User: How does a small helical binder grip a surface where greasy side chains lie among lysines and arginines? The target is disease resistance protein RGA3 isoform X1 from oil palm, Elaeis guineensis var. tenera, possibly just one domain.

Target sequence: MAEVLLSPFLDVVMEKAADRLLLKFGVMWGIQKKREKLERMLLAIQSILGDAEERQVRDPAVKKWLAALKDAAYEADDILDEFNLEVMRRKMEIQVDMKKKSYRMLMIGYGMDLRMSRCIDRISLISDQKIEGV

Starting binder, 68 residues: SSAAEELERVKARIAEIGRENGMDEELVEENFEFYDEEIDEIKEEMGDEAAEAALERVLEHIDEIVNQ

Predicted complex (target, then binder):
């Protein structure tokens, strides 16, 4: 008799609600993981900058590598700053339309996820080139 | 066994996953505020029982999302 009480329509509606929640969690979780990885990469760059700047005087390959690394680090810093400003803007806004506020943050999250991924890949590639060049 | 109770179970699981992955606790907690807003919308659209069932489904599948 339990099978007679099943509601396929209710199951579909419930699946859509769960999919919305899982999608939102996945996007925000992925952004936070990438944000943390970018921050670790920037700290690693800082730890080697002093020695690399001394070496660039004598080695044009180091100079070119360092310029590329700094440019990628500035891009990463800009991405992180832009995301933090948008999060703060969301927290400070006085809005009665919670659906609009939530939707905007999710759409920004998709764009930031892609930009962070591309930036991580770029920094990784540049860093690997330096290791191979030494 | 309400939507609120189930949401707390989801939040507890997210916090546990964050600790297992070495995530900054402040970053993990930002997701909780985001979930609160979405859950209020689902309750309004579908009612508390449907929201509770959806959160149970989320709890069952959340590990799959994190581990991808």
């Amino acid at each position: 008799m339990a099978e007679v009480l099943l509601s396929p329509f209710l199951d579909v509606v419930m699946e859509k609600a769960a999919d919305r929640l899982l999608l939102k969690f996945g996007v925000m979780w992925g952004i936070q993981k990438k944000r943390e990885k970018l921050e670790r990469m920037l700290l690693a760059i800082q730890s080697i900058l002093g020695d690399a700047e001394e070496r660039q005087v004598r080695d044009p390959a180091v100079k070119k590598w360092l310029a590329a690394l700094k440019d990628a680090a500035y891009e990463a810093d800009d991405i992180l700053d832009e995301f933090n400003l948008e999060v703060m803007r969301r927290k400070m806004e006085i809005q009665v339309d919670m659906k609009k506020k939530s939707y905007r943050m999710l759409m920004i999250g998709y764009g930031m996820d892609l930009r962070m991924s591309r930036c991580i890949d770029r920094i990784s590639l540049i860093s690997d080139q330096k290791i191979e060049g030494v | 066994s309400s939507a609120a109770e189930e949401l707390e179970r989801v939040k507890a699981r997210i916090a546990e996953i964050g600790r297992e992955n070495g995530m900054d606790e402040e970053l993990v907690e930002e997701n909780f505020e985001f979930y609160d807003e979405e859950i209020d919308e689902i309750k309004e659209e579908m009612g508390d029982e449907a929201a509770e069932a959806a959160l149970e489904r989320v709890l069952e599948h959340i590990d799959e999302i994190v581990n991808q």

Expert: It has to cover nonpolar groups without stranding charges away from water. Here the binder's three helices and a loop meet a helical site. Every structure and binding effect I describe is computed, not measured. Each design is compared with the parent, the best binder so far.

User: True or false: M23E+E33Q+A53E boosts predicted affinity.

Expert: False; predicted affinity goes down. In the parent, loop residue M23 lies against the target's W29, Q32 and K33, A53 meets target M14, and E33 grazes target R90 and K91. The variant has no reliable modelled placement. Putting charges at two nonpolar contacts may be costly, but no change is isolated.

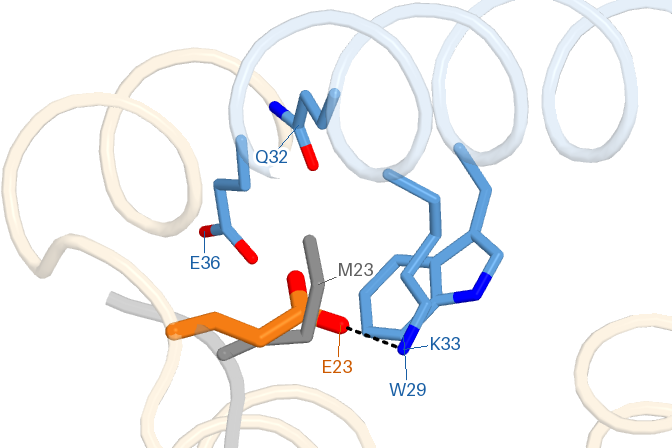
M23E near target W29, Q32, K33 and E36, with the old side chain gray, the new one orange and target residues blue. Here and below, any dashes link polar atoms that lie close in one sampled model; only those that persist from model to model count as bonds in the text.

User: Is A50K+A53I predicted to improve on the parent?

Expert: Yes, an improvement, and it becomes the parent. Both positions are in helix 3. A50 has no lasting contact, whereas K50 reaches the target's M14, and I53 keeps alanine's contact with that methionine. Isoleucine and lysine's hydrocarbon stem plausibly cover it better, though I cannot divide the credit.

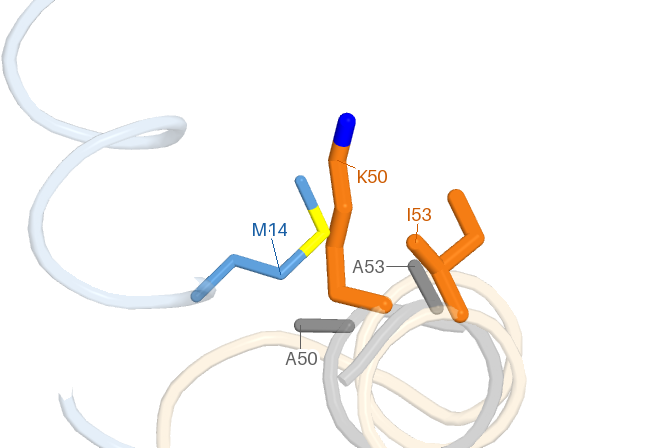
A50K and A53I beside target M14.

User: Is E26D something I'd regret ordering?

Expert: Not really; predicted binding is about unchanged. In helix 2, the shorter acid keeps glutamate's contact with target V87 and adds a salt bridge to target K91. Such bridges compete with water, which may explain the lack of gain. The parent stays.

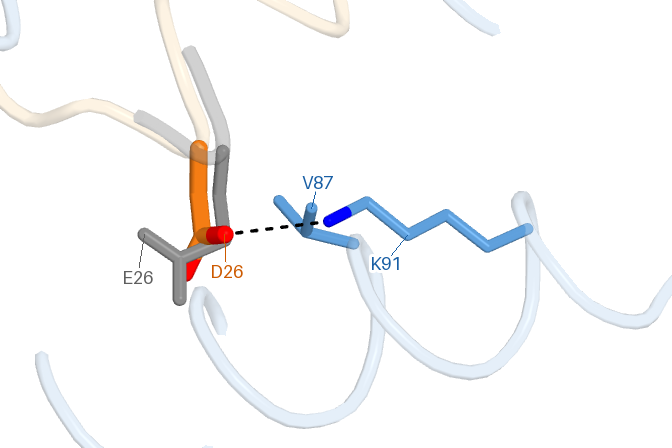
E26D with target V87 and K91.

User: Predict the consequence of M23G+L27G for target engagement.

Expert: Probably much weaker engagement. The parent's M23 rests against target M28, W29 and Q32, and L27, in helix 2, against target M28 and F83. Glycines remove both side chains and loosen the backbone, either of which could explain why no dependable complex emerges.

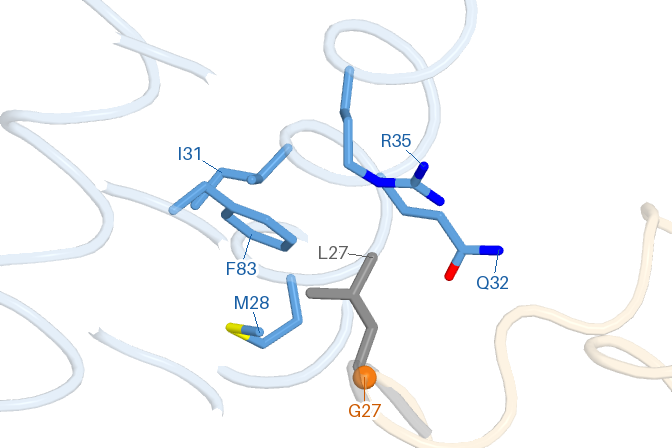
L27G with target M28, I31, Q32, R35 and F83.

User: Can I order A54V+L55K without worrying about losing binding?

Expert: No, binding likely drops sharply. In helix 3, A54 brushes target M14, A17 and A18, and L55 brushes target L21. The variant's placement is uncertain. Lysine may bring charge into a nonpolar spot or disturb the binder's core, but this pair cannot separate the changes.

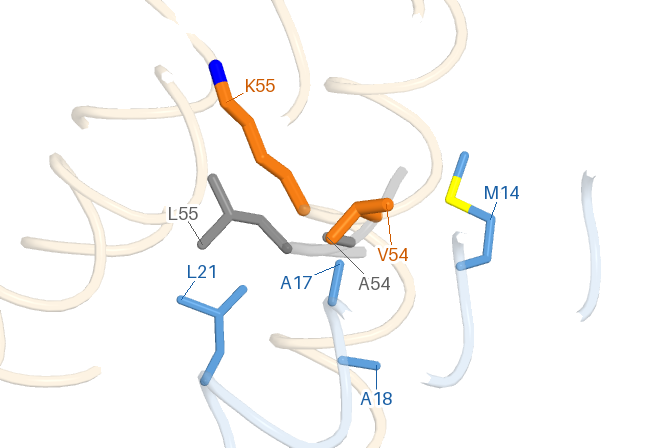
A54V and L55K with target M14, A17, A18 and L21.

User: True or false: Y35W raises predicted affinity.

Expert: False; predicted affinity falls a long way. Y35, in helix 2, lies against the target's L21 and hydrogen-bonds to its backbone. Tryptophan touches target L21 and F25 but loses that bond, and binder M23 leaves target M28. Extra ring area apparently cannot replace a well-placed hydroxyl.

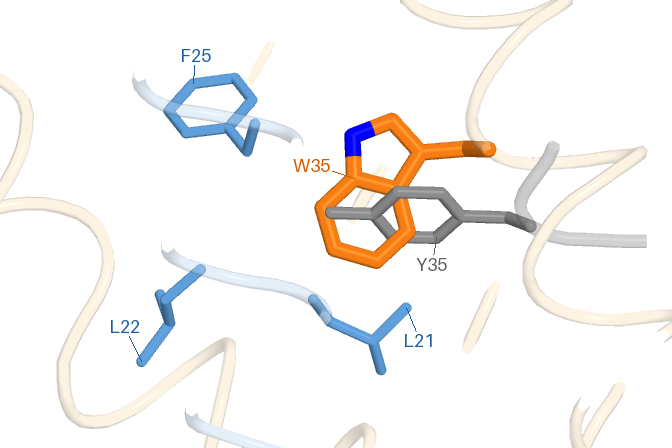
Y35W with target L21, L22 and F25.

User: Is A54Y expected to beat the parent?

Expert: No, a large step backward in the prediction. Alanine lightly touches target M14, A17 and A18, while tyrosine engages only A17. The ring is probably too bulky for a place where the helices approach closely.

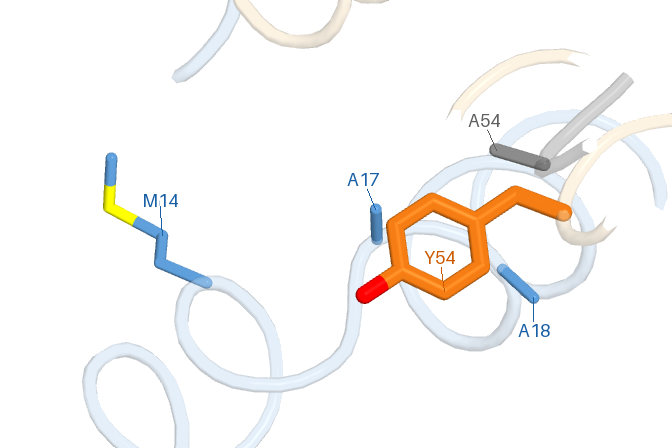
A54Y with target M14, A17 and A18.

User: Would I regret ordering L27F+E41D?

Expert: Probably; predicted binding gets far worse. The parent's L27 sits against target M28 and F83, and E41, further along helix 2, skims target K99. The variant finds no convincing placement. A rigid ring may not fit leucine's space, or the shorter acid may fall short of its partner.

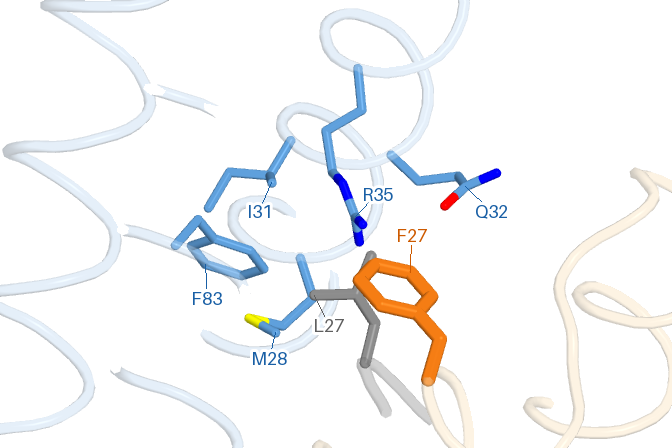
L27F laid onto the parent's pose, with target M28, I31, Q32, R35 and F83.

User: Predict what E29M does to engagement.

Expert: Probably weaker engagement. E29, in helix 2, only grazes target K91, and methionine holds no lasting contact. Elsewhere, binder F34 trades target L21 for M105, and binder E38 gains a salt bridge to target K24. Losing an acid near lysine may matter, but the contacts give no clear explanation.

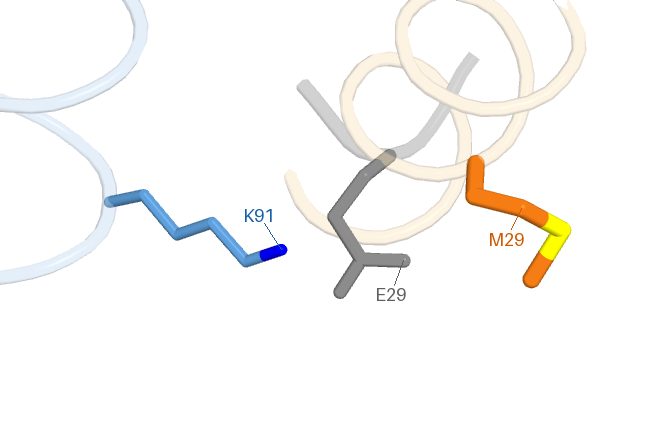
E29M near target K91.

User: Can I order E26D+M46L+A54V without losing binding?

Expert: Yes, binding is predicted to improve, and this becomes the parent. V54 turns alanine's light touches into firm contact with target M14, A17 and A18. D26 exchanges target V87 for a salt bridge with K91. At the end of helix 2, L46 keeps methionine's contact with target V13 but eases off M14.

Valine may fill a gap too small for tyrosine, though it is not isolated here. Its presence also suggests that L55K drove the earlier loss with A54V.

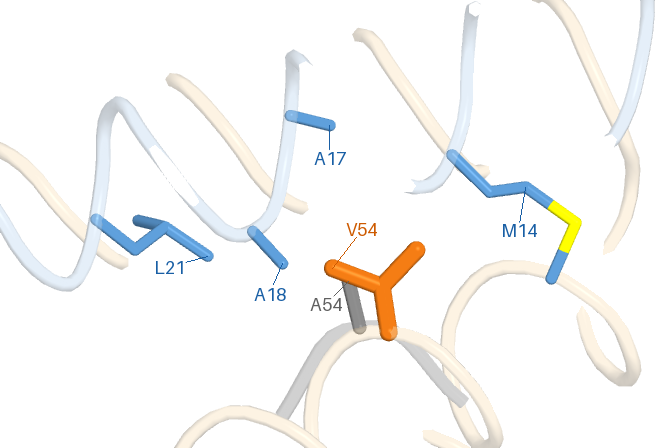
A54V with target M14, A17, A18 and L21.

User: True or false: G18L increases predicted affinity.

Expert: True, predicted affinity goes up, and L18 joins the parent. G18, in helix 1, has no stable contact, whereas leucine reaches the target's F25. Binder I14 and I17 let go of that ring as M23 joins it, D24 meets target Q32, and D26 pairs with target R35. Leucine probably both covers the ring and steadies the helix.

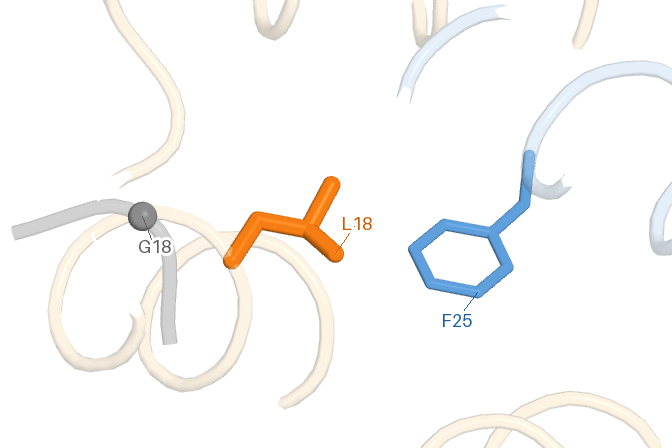
G18L beside target F25, with the old binder laid onto the new pose.

User: Does G22F+E30Q+I53L improve on the parent in the prediction?

Expert: No, it is a large predicted setback. The backbone hydrogen bond from loop residue G22 to target Q32 disappears. F22 meets target F25, M28, W29 and Q32, while binder M23 loses F25, M28 and W29. In helix 2, Q30 swaps a salt bridge with target R90 for a hydrogen bond to target V87's backbone. L53 still touches target M14. Displacing M23 and neutralizing E30 are both plausible causes.

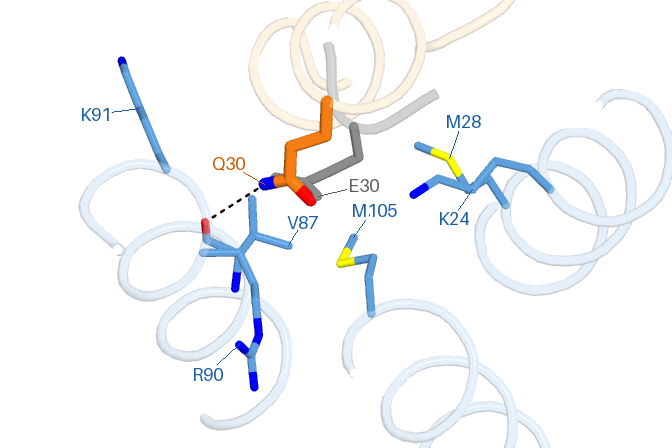
E30Q with target K24, M28, V87, R90, K91 and M105.

User: Is M23K an order I'd regret?

Expert: Probably; predicted binding gets much worse. Methionine nestles among target F25, M28 and W29. Lysine keeps W29 but turns toward target Q32 and E36, forming a salt bridge with the latter, and binder L18 loses target F25. That bridge apparently cannot repay the lost nonpolar cover.

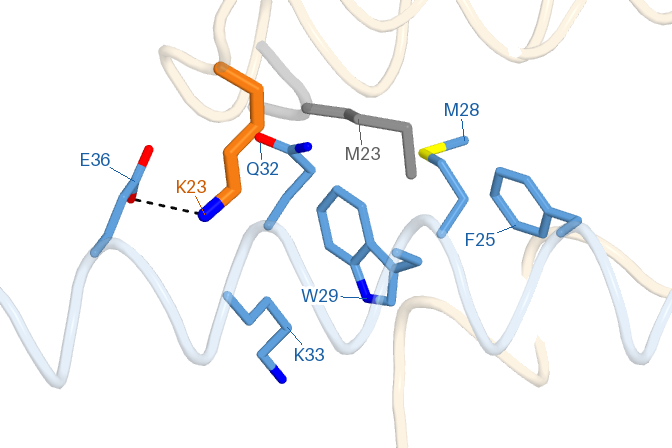
M23K with target F25, M28, W29, Q32, K33 and E36.

User: What do you predict for engagement with N21K?

Expert: Probably far weaker engagement. Both side chains lie against the target's W29 from helix 1, so the local contact does not explain it. Further away, binder L27, E30 and E33 lose contact with target I31, V87 and R90, respectively. Added positive charge may shift the binder on this basic surface.

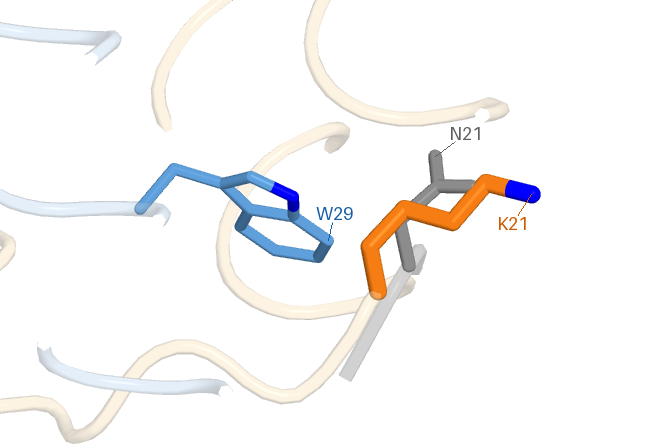
N21K beside target W29.

User: Can I safely order M23R?

Expert: No, binding likely drops steeply. Arginine abandons methionine's contacts with target F25, M28 and W29 and ends up near the like charge of target R35. Binder D24 also loses its hold on target Q32. Together with M23K, this suggests the position needs an uncharged, nonpolar side chain.

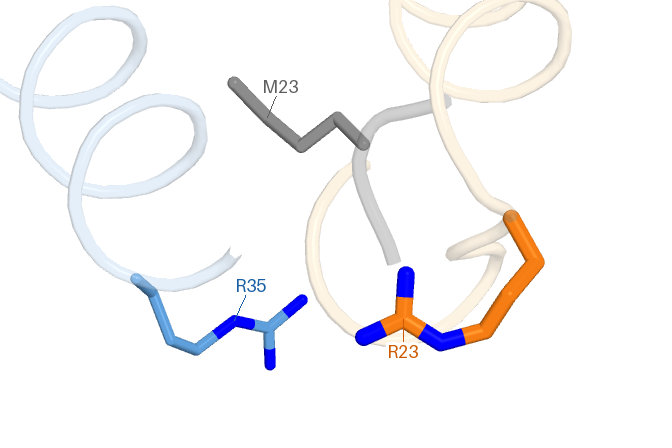
M23R near target R35, with the old binder laid onto the new pose.

User: True or false: Y35F+E38D+L46I boosts predicted affinity.

Expert: False; predicted affinity goes down sharply. F35 stays against target L21 but cannot hydrogen-bond to its backbone. In helix 2, the parent's E38 forms a salt bridge with target R20 and a hydrogen bond with target Y103; the shorter D38 gives up both and pairs with target K24. I46, like leucine, hardly reaches the target. The lost polar contacts are the likelier causes, though neither change is isolated.

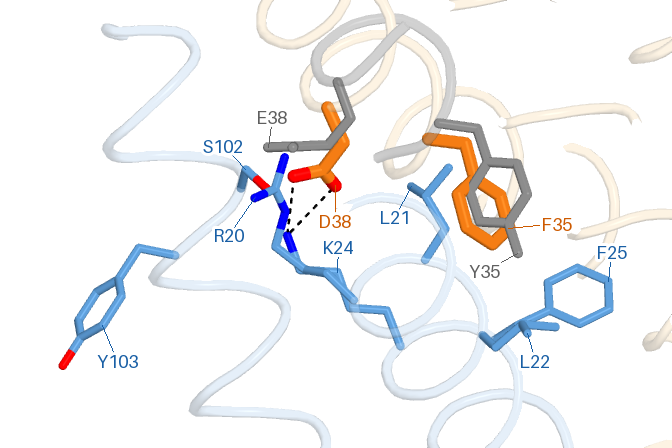
E38D and Y35F with target R20, L21, L22, K24, F25, S102 and Y103.

User: Is E38N+V66A predicted to be an improvement?

Expert: No, a big step backward, with no trustworthy modelled complex. Asparagine lacks the charge and reach that E38 offers target R20 and Y103. Alanine trims V66, which covers target F25 and W29 from the end of helix 3. Either loss could be responsible.

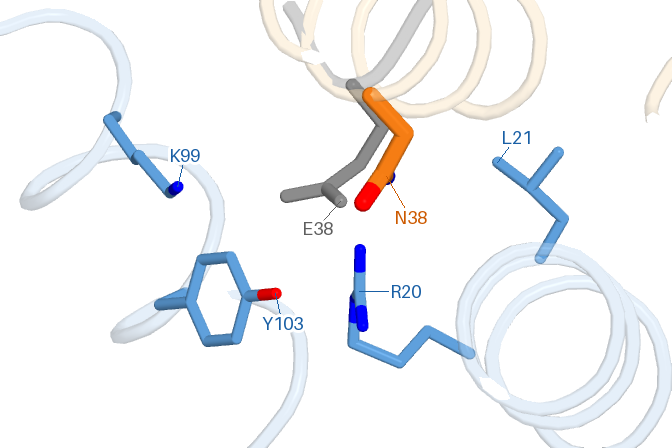
E38N laid onto the parent's pose, with target R20, L21, K99 and Y103.

User: Would I regret ordering Y35F+L46Y?

Expert: Probably; predicted binding gets far worse. Y46 lies firmly against target L10, V13 and M14, which leucine only skims. But F35 loses the hydrogen bond to target L21's backbone, and binder F34 and E38 lose their contact and hydrogen bond, respectively, with target Y103. Every replacement of Y35 drops its backbone bond and fares badly, which implicates the hydroxyl, although Y46 may contribute.

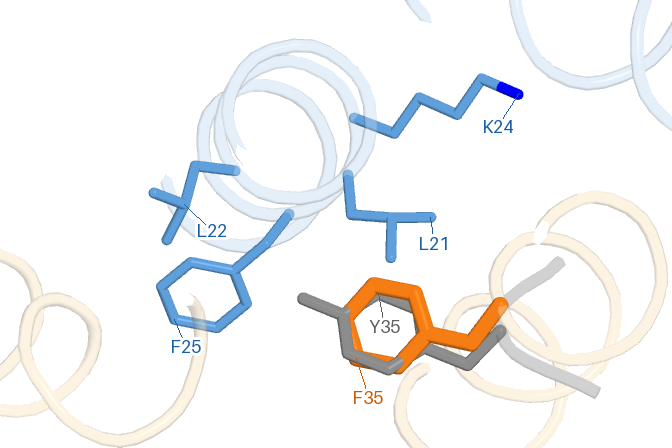
Y35F with target L21, L22, K24 and F25.

User: Which design comes out best overall?

Expert: The one carrying G18L+E26D+M46L+A50K+A53I+A54V. It is predicted to bind far better than the starting binder, with a confidently modelled interface.

Final sequence: SSAAEELERVKARIAEILRENGMDEDLVEENFEFYDEEIDEIKEELGDEKAEIVLERVLEHIDEIVNQ

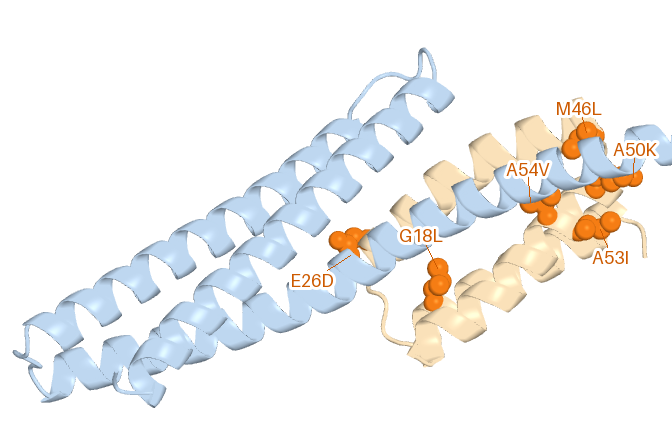
The whole final complex, with the target pale blue, the binder pale orange and side chains that differ from the start as orange spheres.

User: So what does this target want from a binder?

Expert: The predictions favor a nonpolar strip of well-fitted side chains. Binder L18, M23, I62, I65 and V66 surround target F25, while N21, M23 and V66 cover target W29. Binder L27 fits among target M28, I31 and F83, and F34 spans target L21 and Y103. Binder K50, I53 and V54 cover target M14, with V54 also meeting A17 and A18.

They also favor precisely placed polar groups: the binder's Y35 hydroxyl at target L21's backbone, the G22 backbone at target Q32, and a full-length glutamate at 38 for target R20 and Y103. Other acids line the basic edge, with binder D24 and D26 facing target R35, E29 facing K91, E30 facing R90 and E41 facing K99.

The single changes argue against positive charge at binder positions 21 and 23, a large ring at 54, tryptophan at 35 and replacing the acid at 29 with methionine. The combined changes, less conclusively, argue against altering G22, L27, E30, Y35, E38, L55 or V66. An extra contact is not enough to improve predicted binding, especially when it displaces an existing one.